# Nanobody substitutions at a helix and strand site of Arabidopsis At3g17800

A surface that mixes hydrocarbon, charge and exposed backbone poses an awkward problem: a binder has to cover the nonpolar groups without burying polar ones that have no partner. The site considered here, on the chloroplastic UV-B-induced protein At3g17800 of Arabidopsis thaliana, was of this kind, with glutamates set among aliphatic side chains along helices, loops and strands. A series of variants of a 121-residue nanobody (VHH) was ranked against it. All structures and changes in binding were computed, and none was measured.

Target sequence: ASSASNDASSGSSPKPIAPLQLQSPAGQFLSQILVSHPHLVPAAVEQQLEQLQTDRDSQGQNKDSASVPGTDIVLYRRIAELKENERRRTLEEILYALVVQKFMEANVSLVPSVSPSSDPSGRVDTWPTKVEKLERLHSPEMYEMIHNHLALILGSRMGDLNSVAQISKLRVGQVYAASVMYGYFLKRVDQRFQLEKTMKILPGGSDESKTSVEQAEGTATYQAAVSSHPEVGAFAGGVSAKGFGSEIKPSRLRSYVMSFDAETLQRYATIRSREAVGIIEKHTEALFGKPEIVITPEGTVDSSKDEQIKISFGGMKRLVLEAVTFGSFLWDVESHVDARYHFVLN

Starting nanobody: QVQLVESGGGVVQPGRSLRLSCAASGFEFKSYTMGWYRQAPGKQRELVAAIGYNGGYYNYADSVQGRFTISRDNSKNTMYLQMNSLKPEDTAVYYCATIWRSTYQKDMSHWGQGTQVTVSS

Modelled complex:
Amino acid sequence: ASSASNDASSGSSPKPIAPLQLQSPAGQFLSQILVSHPHLVPAAVEQQLEQLQTDRDSQGQNKDSASVPGTDIVLYRRIAELKENERRRTLEEILYALVVQKFMEANVSLVPSVSPSSDPSGRVDTWPTKVEKLERLHSPEMYEMIHNHLALILGSRMGDLNSVAQISKLRVGQVYAASVMYGYFLKRVDQRFQLEKTMKILPGGSDESKTSVEQAEGTATYQAAVSSHPEVGAFAGGVSAKGFGSEIKPSRLRSYVMSFDAETLQRYATIRSREAVGIIEKHTEALFGKPEIVITPEGTVDSSKDEQIKISFGGMKRLVLEAVTFGSFLWDVESHVDARYHFVLN
Amino acid sequence: QVQLVESGGGVVQPGRSLRLSCAASGFEFKSYTMGWYRQAPGKQRELVAAIGYNGGYYNYADSVQGRFTISRDNSKNTMYLQMNSLKPEDTAVYYCATIWRSTYQKDMSHWGQGTQVTVSS
Repeated sequence: ASSASNDASSGSSPKPIAPLQLQSPAGQFLSQILVSHPHLVPAAVEQQLEQLQTDRDSQGQNKDSASVPGTDIVLYRRIAELKENERRRTLEEILYALVVQKFMEANVSLVPSVSPSSDPSGRVDTWPTKVEKLERLHSPEMYEMIHNHLALILGSRMGDLNSVAQISKLRVGQVYAASVMYGYFLKRVDQRFQLEKTMKILPGGSDESKTSVEQAEGTATYQAAVSSHPEVGAFAGGVSAKGFGSEIKPSRLRSYVMSFDAETLQRYATIRSREAVGIIEKHTEALFGKPEIVITPEGTVDSSKDEQIKISFGGMKRLVLEAVTFGSFLWDVESHVDARYHFVLN
Repeated sequence: QVQLVESGGGVVQPGRSLRLSCAASGFEFKSYTMGWYRQAPGKQRELVAAIGYNGGYYNYADSVQGRFTISRDNSKNTMYLQMNSLKPEDTAVYYCATIWRSTYQKDMSHWGQGTQVTVSS
């Protein structure tokens, strides 16, 4: 008998199981299975990957159609582009279905949309704010990094989760996507760290008593490693690095990351596949919409005319934890699929 | 693999023009907001100009407004920077870089090796 908790339950909005609606034939098929028989999704994915492999093998056998010069070359290129786009969409949707299935296995409901509710407060965060299940999904070392990430986002409001902010929906979406990418990075690094820790080959060895200088260097290195996420520091509405200093804690995983050379760090911080990049964007667009980005002369995003939403800092914490978890699962799912159907390019 | 290759730099006299090019490969160029950055000796790297993934945004640093023009040709996977009325203050290494993918994602920035622009009499 299962003793599973109802930690993710009690919402008044039993919405679709995920915000992104899948459009490809494979994605629609997997969506039906996700609703009816989620335990069968891995097997259904294997069938879809076999079909992709068969299609790729058949396409290699038809190379003779490109031997005719001129207009046939142009037509061939257009047909190849269409087939590549469909293959990419199919792979994106397979990845998404597997991530959604991992959330279902963890008994954690994805937020289905970010929109004002009929609740009298007008807040978008009608979802549960208890996050213990999301926090338990990560290793202790990975959670140390996640905690610091939350501290950068929430700032001094880390201890005031009931307060409500009115903030750009676009900005929240950018923080969400940055958090997905960060979760992907963290999982990738944590897997390497846990292996090396188990094999007792970790570099450095000292796990104690970083000085404030080393802590400051670690903070600067941490921000450099995630420098593609400038919205993280701006979400708290002008909270300075000094305000974050009291919330930033030493982290074993950060010390480990500091041992990477710049090339290795850049490689680990890069999403490996175009399909994973694509599904992060589509998932975030399904939650937050598709507004136009305006970049200021200083190189920052101008959000002054964006739709405003009301969200509690607890609701924001829940979104960020979900985003990090999504990224963590995406790393695992991408690696699994690539092992069965090679699609990650060098 | 992502590659960004700058060209068109050189030594010119004040008041003259140069056109920089950035050839991109290994990613879906048309989906990225791109930028030109520069770094003078002893200074931090600064954004000079940015152009949106659909060509609908143009952002310029105040110091180059009216003199520099950014453009892109998605069919050639190439971004350009037309630099007119060059001043000695424009002397720097100029870098091509990715800024954003679409609306929500900023990828890890990819940078070219840079091209030297020197403005001197």

Residues are numbered sequentially along each chain, without an antibody numbering scheme. Each step was made on the baseline, meaning the best design up to that point, and compared with it.

## CDR3 positions 105 and 103

In step 1, Q105→Y in the binder's CDR3 was predicted to leave affinity for the target about where it was in the starting design. Neither version could be placed reliably on the target, so there were no contacts from which to judge the exchange of an amide for an aromatic ring. Glutamine stayed.

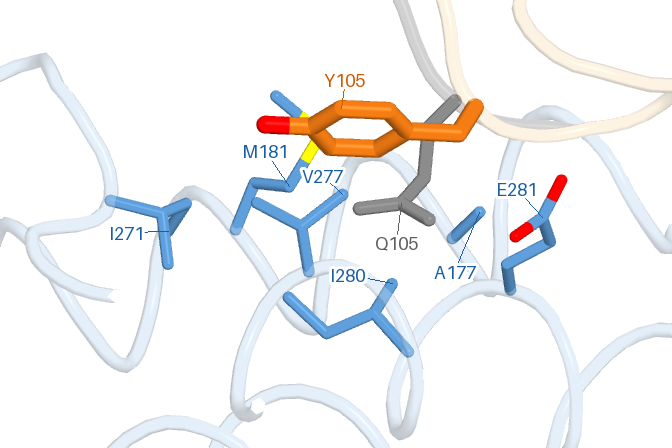
Q105→Y near target M181, I280 and E281, with the old side chain in gray, the new one in orange and target residues in blue. Each close-up shows one of several predicted models, with close polar atoms joined by dashes; the discussion ignores those that don't recur across predictions.

In step 2, the T103→F variant probably engaged the target less strongly in the model than the baseline did. Replacing a short polar side chain with a bulky ring left the binding orientation unresolved, and no contact could account for the result. The substitution was dropped.

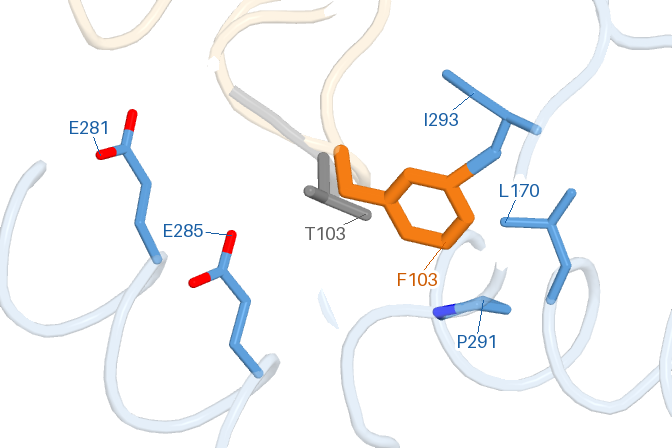
T103→F with target L170, E281, E285, P291 and I293.

The T103→G variant of step 3 was expected, with some doubt, to bind less avidly than the baseline. Glycine removed the side chain and allowed the backbone more freedom, but again no dependable complex emerged. The starting design remained the baseline.

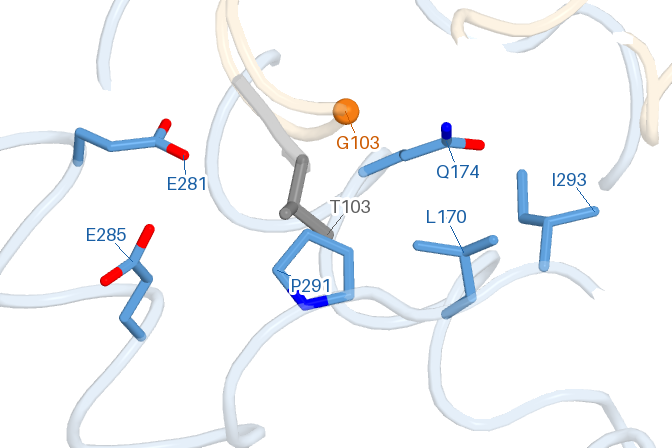
T103→G with target L170, Q174, E285, P291 and I293.

Step 4, T103→A, was predicted to be a large improvement. The nanobody now took a well-defined position, in which its A103 made a backbone hydrogen bond to target Q174 and rested against target P291, linking a helix and a loop of the site.

A methyl group may have suited this space better than threonine or phenylalanine did, while supplying packing and backbone restraint that glycine lacked. This variant became the baseline.

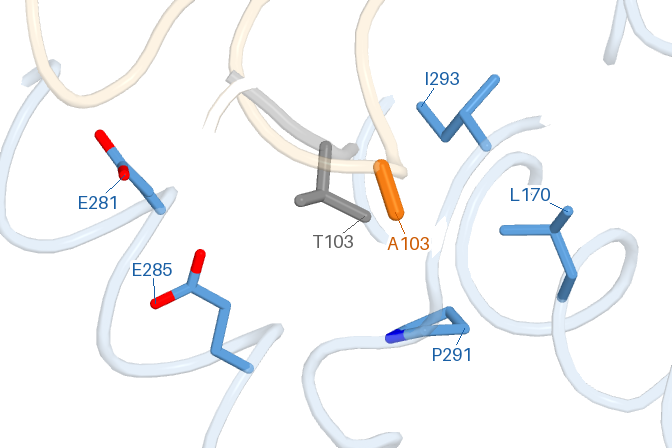
T103→A among target L170, E281, E285, P291 and I293.

## The strand at target I295 and the CDR3 face

Once A50→G was introduced into CDR2 in step 5, the modelled interaction weakened. Binder A50 had lain against I295 on a target strand, whereas glycine made no lasting contact, and binder N59 lost its hydrogen bond to the backbone of that isoleucine.

Binder Y53 and N54 picked up contacts with target E292, and binder Y57 with target I295, but these apparently did not compensate. Having a side chain at position 50 to meet the isoleucine seemed to matter, and alanine was kept.

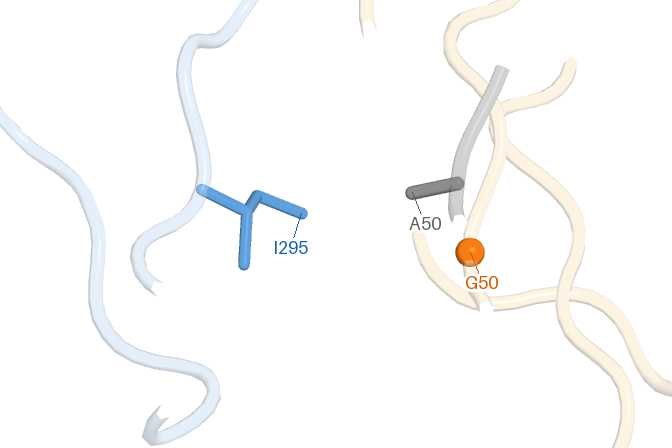
A50→G beside target I295.

In step 6, Y104→V was predicted to reduce affinity sharply relative to the baseline. Binder Y104 had nestled among target L170, G173, Q174, T284, E285, F288, G289 and P291, and had hydrogen-bonded to the backbone of F288 and G289. With valine, the complex was no longer well defined.

Valine is hydrophobic, but it has neither tyrosine's reach nor its hydroxyl, so it could presumably neither fill this pocket nor satisfy the backbone groups lining it. Tyrosine was retained.

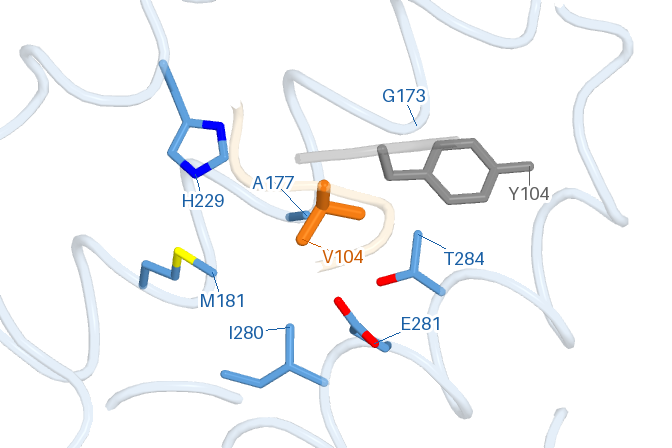
Y104→V with target G173, A177, M181, I280 and T284.

The K106→M variant of step 7 engaged the target far less strongly in the model than the baseline did. Binder K106 had made no persistent contact with the target, yet without it the nanobody had no reliable placement. The contacts did not explain this loss, and lysine stayed.

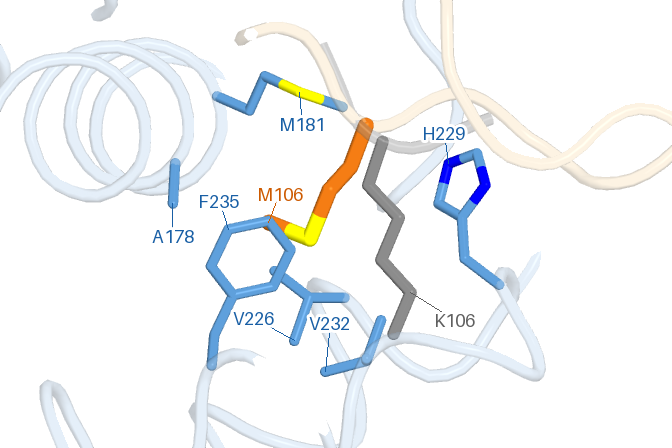
K106→M, with the old binder laid onto the new pose, near target M181, V226, H229 and V232.

In step 8, the A50→N variant was expected to bind about as well as the baseline. Asparagine preserved the packing against target I295 and added a hydrogen bond to its backbone. The cost of stripping water from an amide may have cancelled the benefit of that bond. The baseline did not change.

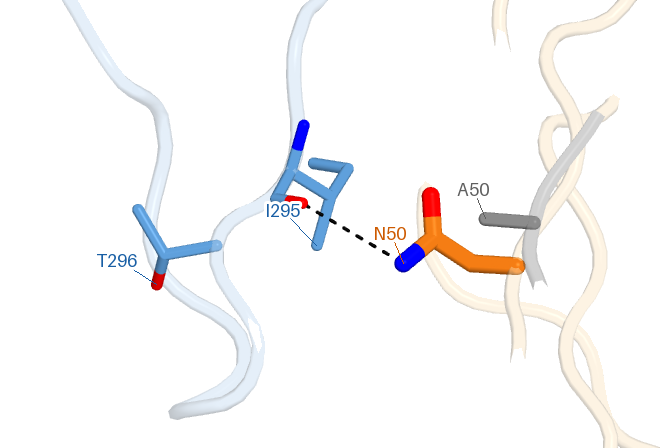
A50→N beside target I295 and T296.

Step 9, A50→S, was computed to be a slight improvement. Serine lay against target I295 as alanine had, and elsewhere binder N54 gained a hydrogen bond to target E292.

Alanine, asparagine and serine all touched the isoleucine and ranked close together, while glycine lost it and ranked lower. Serine's small advantage may have come indirectly, through the seating of CDR2. S50 joined A103 in the baseline.

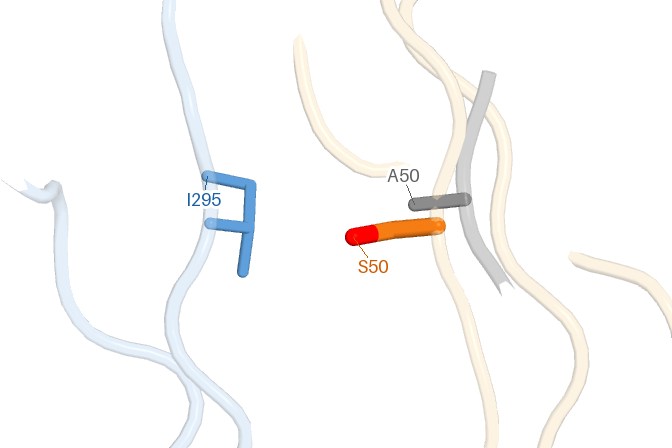
A50→S beside target I295.

With K106→E in place in step 10, the predicted interaction weakened greatly. As with methionine, replacing a lysine that had no stable target partner left the binding orientation uncertain, so the contacts again offered no explanation.

Both replacements removed a positive charge, which might have helped at long range near this glutamate-rich site. The lysine might also have supported the shape of CDR3. It was kept.

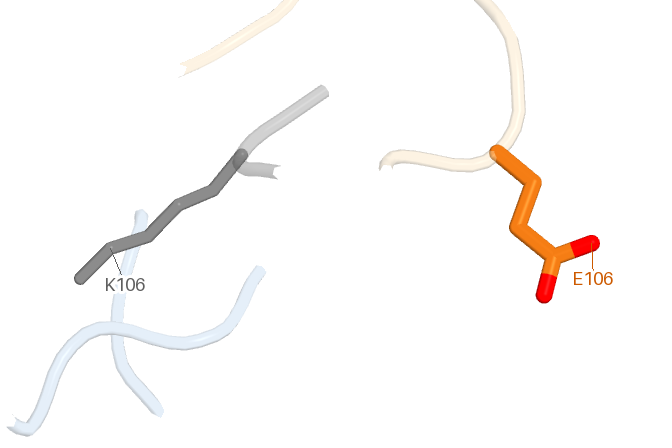
K106→E, with the old binder laid onto the new pose and no target residue close enough to be drawn.

In step 11, W100→D was predicted to lower affinity far below that of the baseline. Binder W100 had pressed against target Q174, I293 and V301, spanning helix and strand residues, and the aspartate variant could not be placed with confidence.

The substitution exchanged a broad ring system for a small carboxylate next to aliphatic side chains. Lost packing and an unwelcome negative charge could both have contributed. Tryptophan stayed.

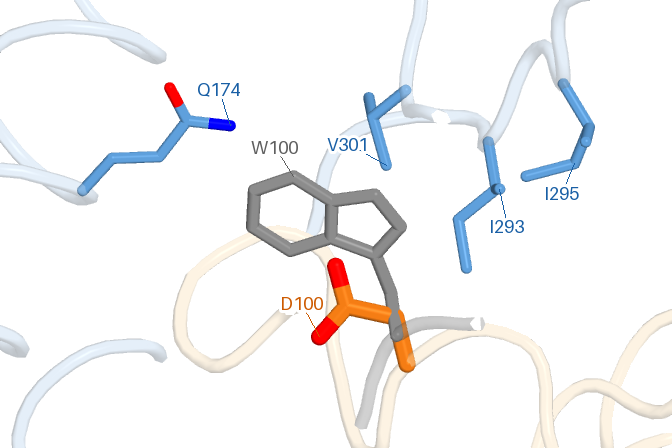
W100→D with target Q174, I293, I295 and V301.

## Around target E292, M181 and I280

Step 12 combined G52→A and Y58→V in CDR2 with A103→I in CDR3, and this variant engaged the target far less strongly in the model than the baseline did. Binder G52 had grazed target E292, while A52 held no regular contact. Binder Y58 had lacked a steady partner, and V58 only brushed target G299. Binder I103 kept alanine's contacts, adding a backbone hydrogen bond to target E281 and packing against target K290.

The nanobody also shifted. Its Y53 and Y57 gained packing on target I293, and Y57 on target V301 too, but Y53 lost its hydrogen bond to the backbone of target P291, and binder N54 lost its hold on target E292. Extra bulk at position 52 or 103 may have displaced CDR2, although no single substitution could be blamed. None was carried forward.

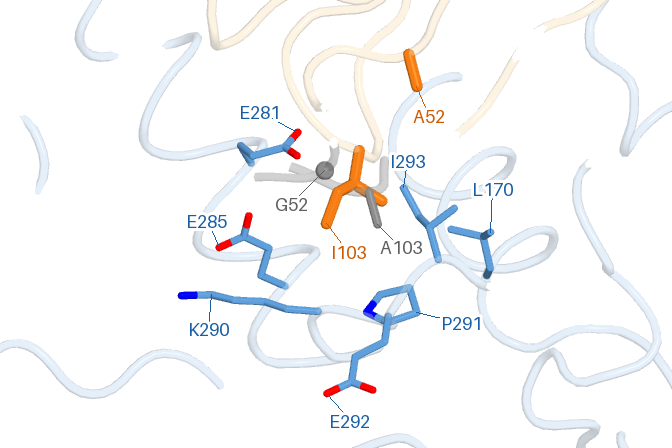
A103→I and G52→A with target E281, K290, P291, E292 and I293.

The step 13 variant, carrying G52→S, N54→S and Q105→L, was expected to bind far more avidly than the baseline. Where glycine had only skimmed target E292, binder S52 packed against it and formed a hydrogen bond. Binder S54 kept the hydrogen bond that asparagine had made to that glutamate, though not the packing. In CDR3, Q105 had touched target I280, and L105 extended this contact to target M181 and E281.

Elsewhere, binder T33 gained a hydrogen bond to the backbone of target I293, and the binder's framework residue L47 met target I295 and T296. The hydrogen bonds from binder Y53 and N59 to the target backbone were lost, as was the contact of binder Y104 with target P291.

Small hydroxyl donors plausibly suited the carboxylate, and leucine the largely nonpolar helical patch, but their shares could not be separated in this step. All three substitutions entered the baseline.

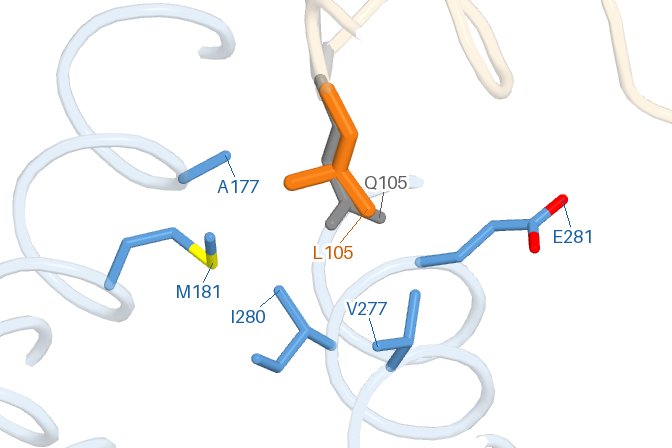
Q105→L with target A177, M181, V277, I280 and E281.

Step 14, L105→N, was predicted to be a setback. Asparagine still touched target M181 but no longer packed against target I280 or E281. Binder W100 and K106 gained contact with target S228, while binder N59 left target V294 and binder E28 came close to the like charge of target E281.

Asparagine resembles leucine in shape but is polar, so this single substitution suggested that nonpolar packing at position 105 was useful. Tyrosine had brought no gain there, though in a design that lacked a defined orientation. Leucine was retained.

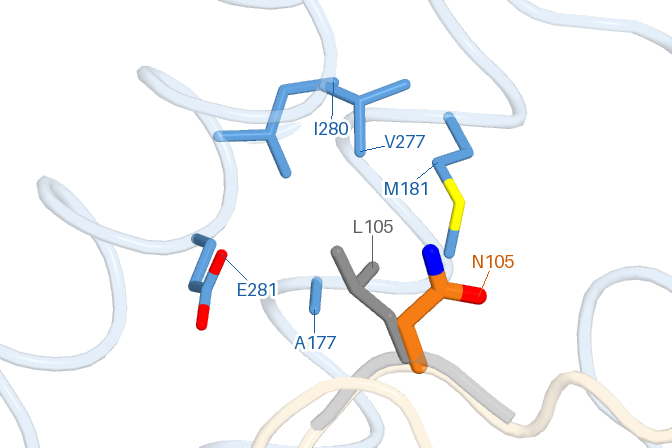
L105→N with target A177, M181, V277, I280 and E281.

## The interface as a whole

The best design overall came from step 13 and differed from the start by A50→S, G52→S, N54→S, T103→A and Q105→L. It had a confidently modelled interface and was predicted to bind far better than the starting nanobody.

Final nanobody: QVQLVESGGGVVQPGRSLRLSCAASGFEFKSYTMGWYRQAPGKQRELVASISYSGGYYNYADSVQGRFTISRDNSKNTMYLQMNSLKPEDTAVYYCATIWRSAYLKDMSHWGQGTQVTVSS

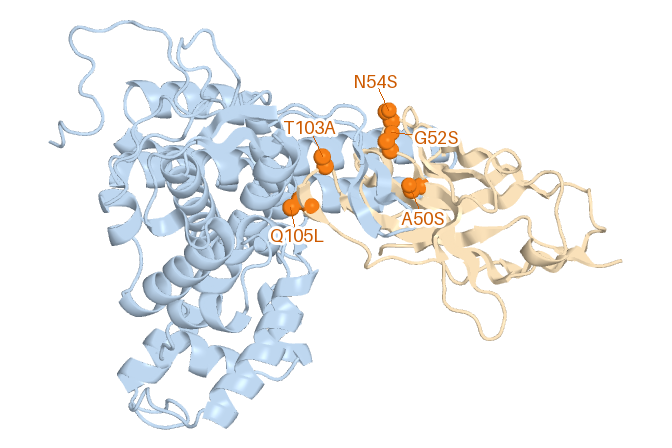
The whole final complex, with the target in pale blue, the binder in pale orange and the side chains that differ from the start as orange spheres.

The predictions favored a CDR3 with large aromatics at binder positions 100 and 104: tryptophan across target Q174, I293 and V301, and tyrosine reaching the target backbone at F288 and G289. They preferred alanine at 103, beside target P291, and leucine at 105, against target M181 and I280. Around this core, binder R101 and E28 formed salt bridges with target E281 and R274 respectively, and binder S31 and S102 hydrogen-bonded to target E281 and E285, though these binder positions were never varied.

In CDR2, the predictions favored small hydroxyl-bearing side chains. Binder S50 hydrogen-bonded to the backbone of target I295 in the final complex, and binder S52 and S54, tested only together with L105, bonded to target E292. The unvaried binder Y57 covered target V294 and D302 to S304.

The predictions disfavored glycine at binder position 50, shrinking either CDR3 aromatic, asparagine at 105, the combination of A52, V58 and I103, and probably glycine or phenylalanine at 103. They also strongly favored lysine over methionine or glutamate at 106, even though it made no steady contact in the final complex.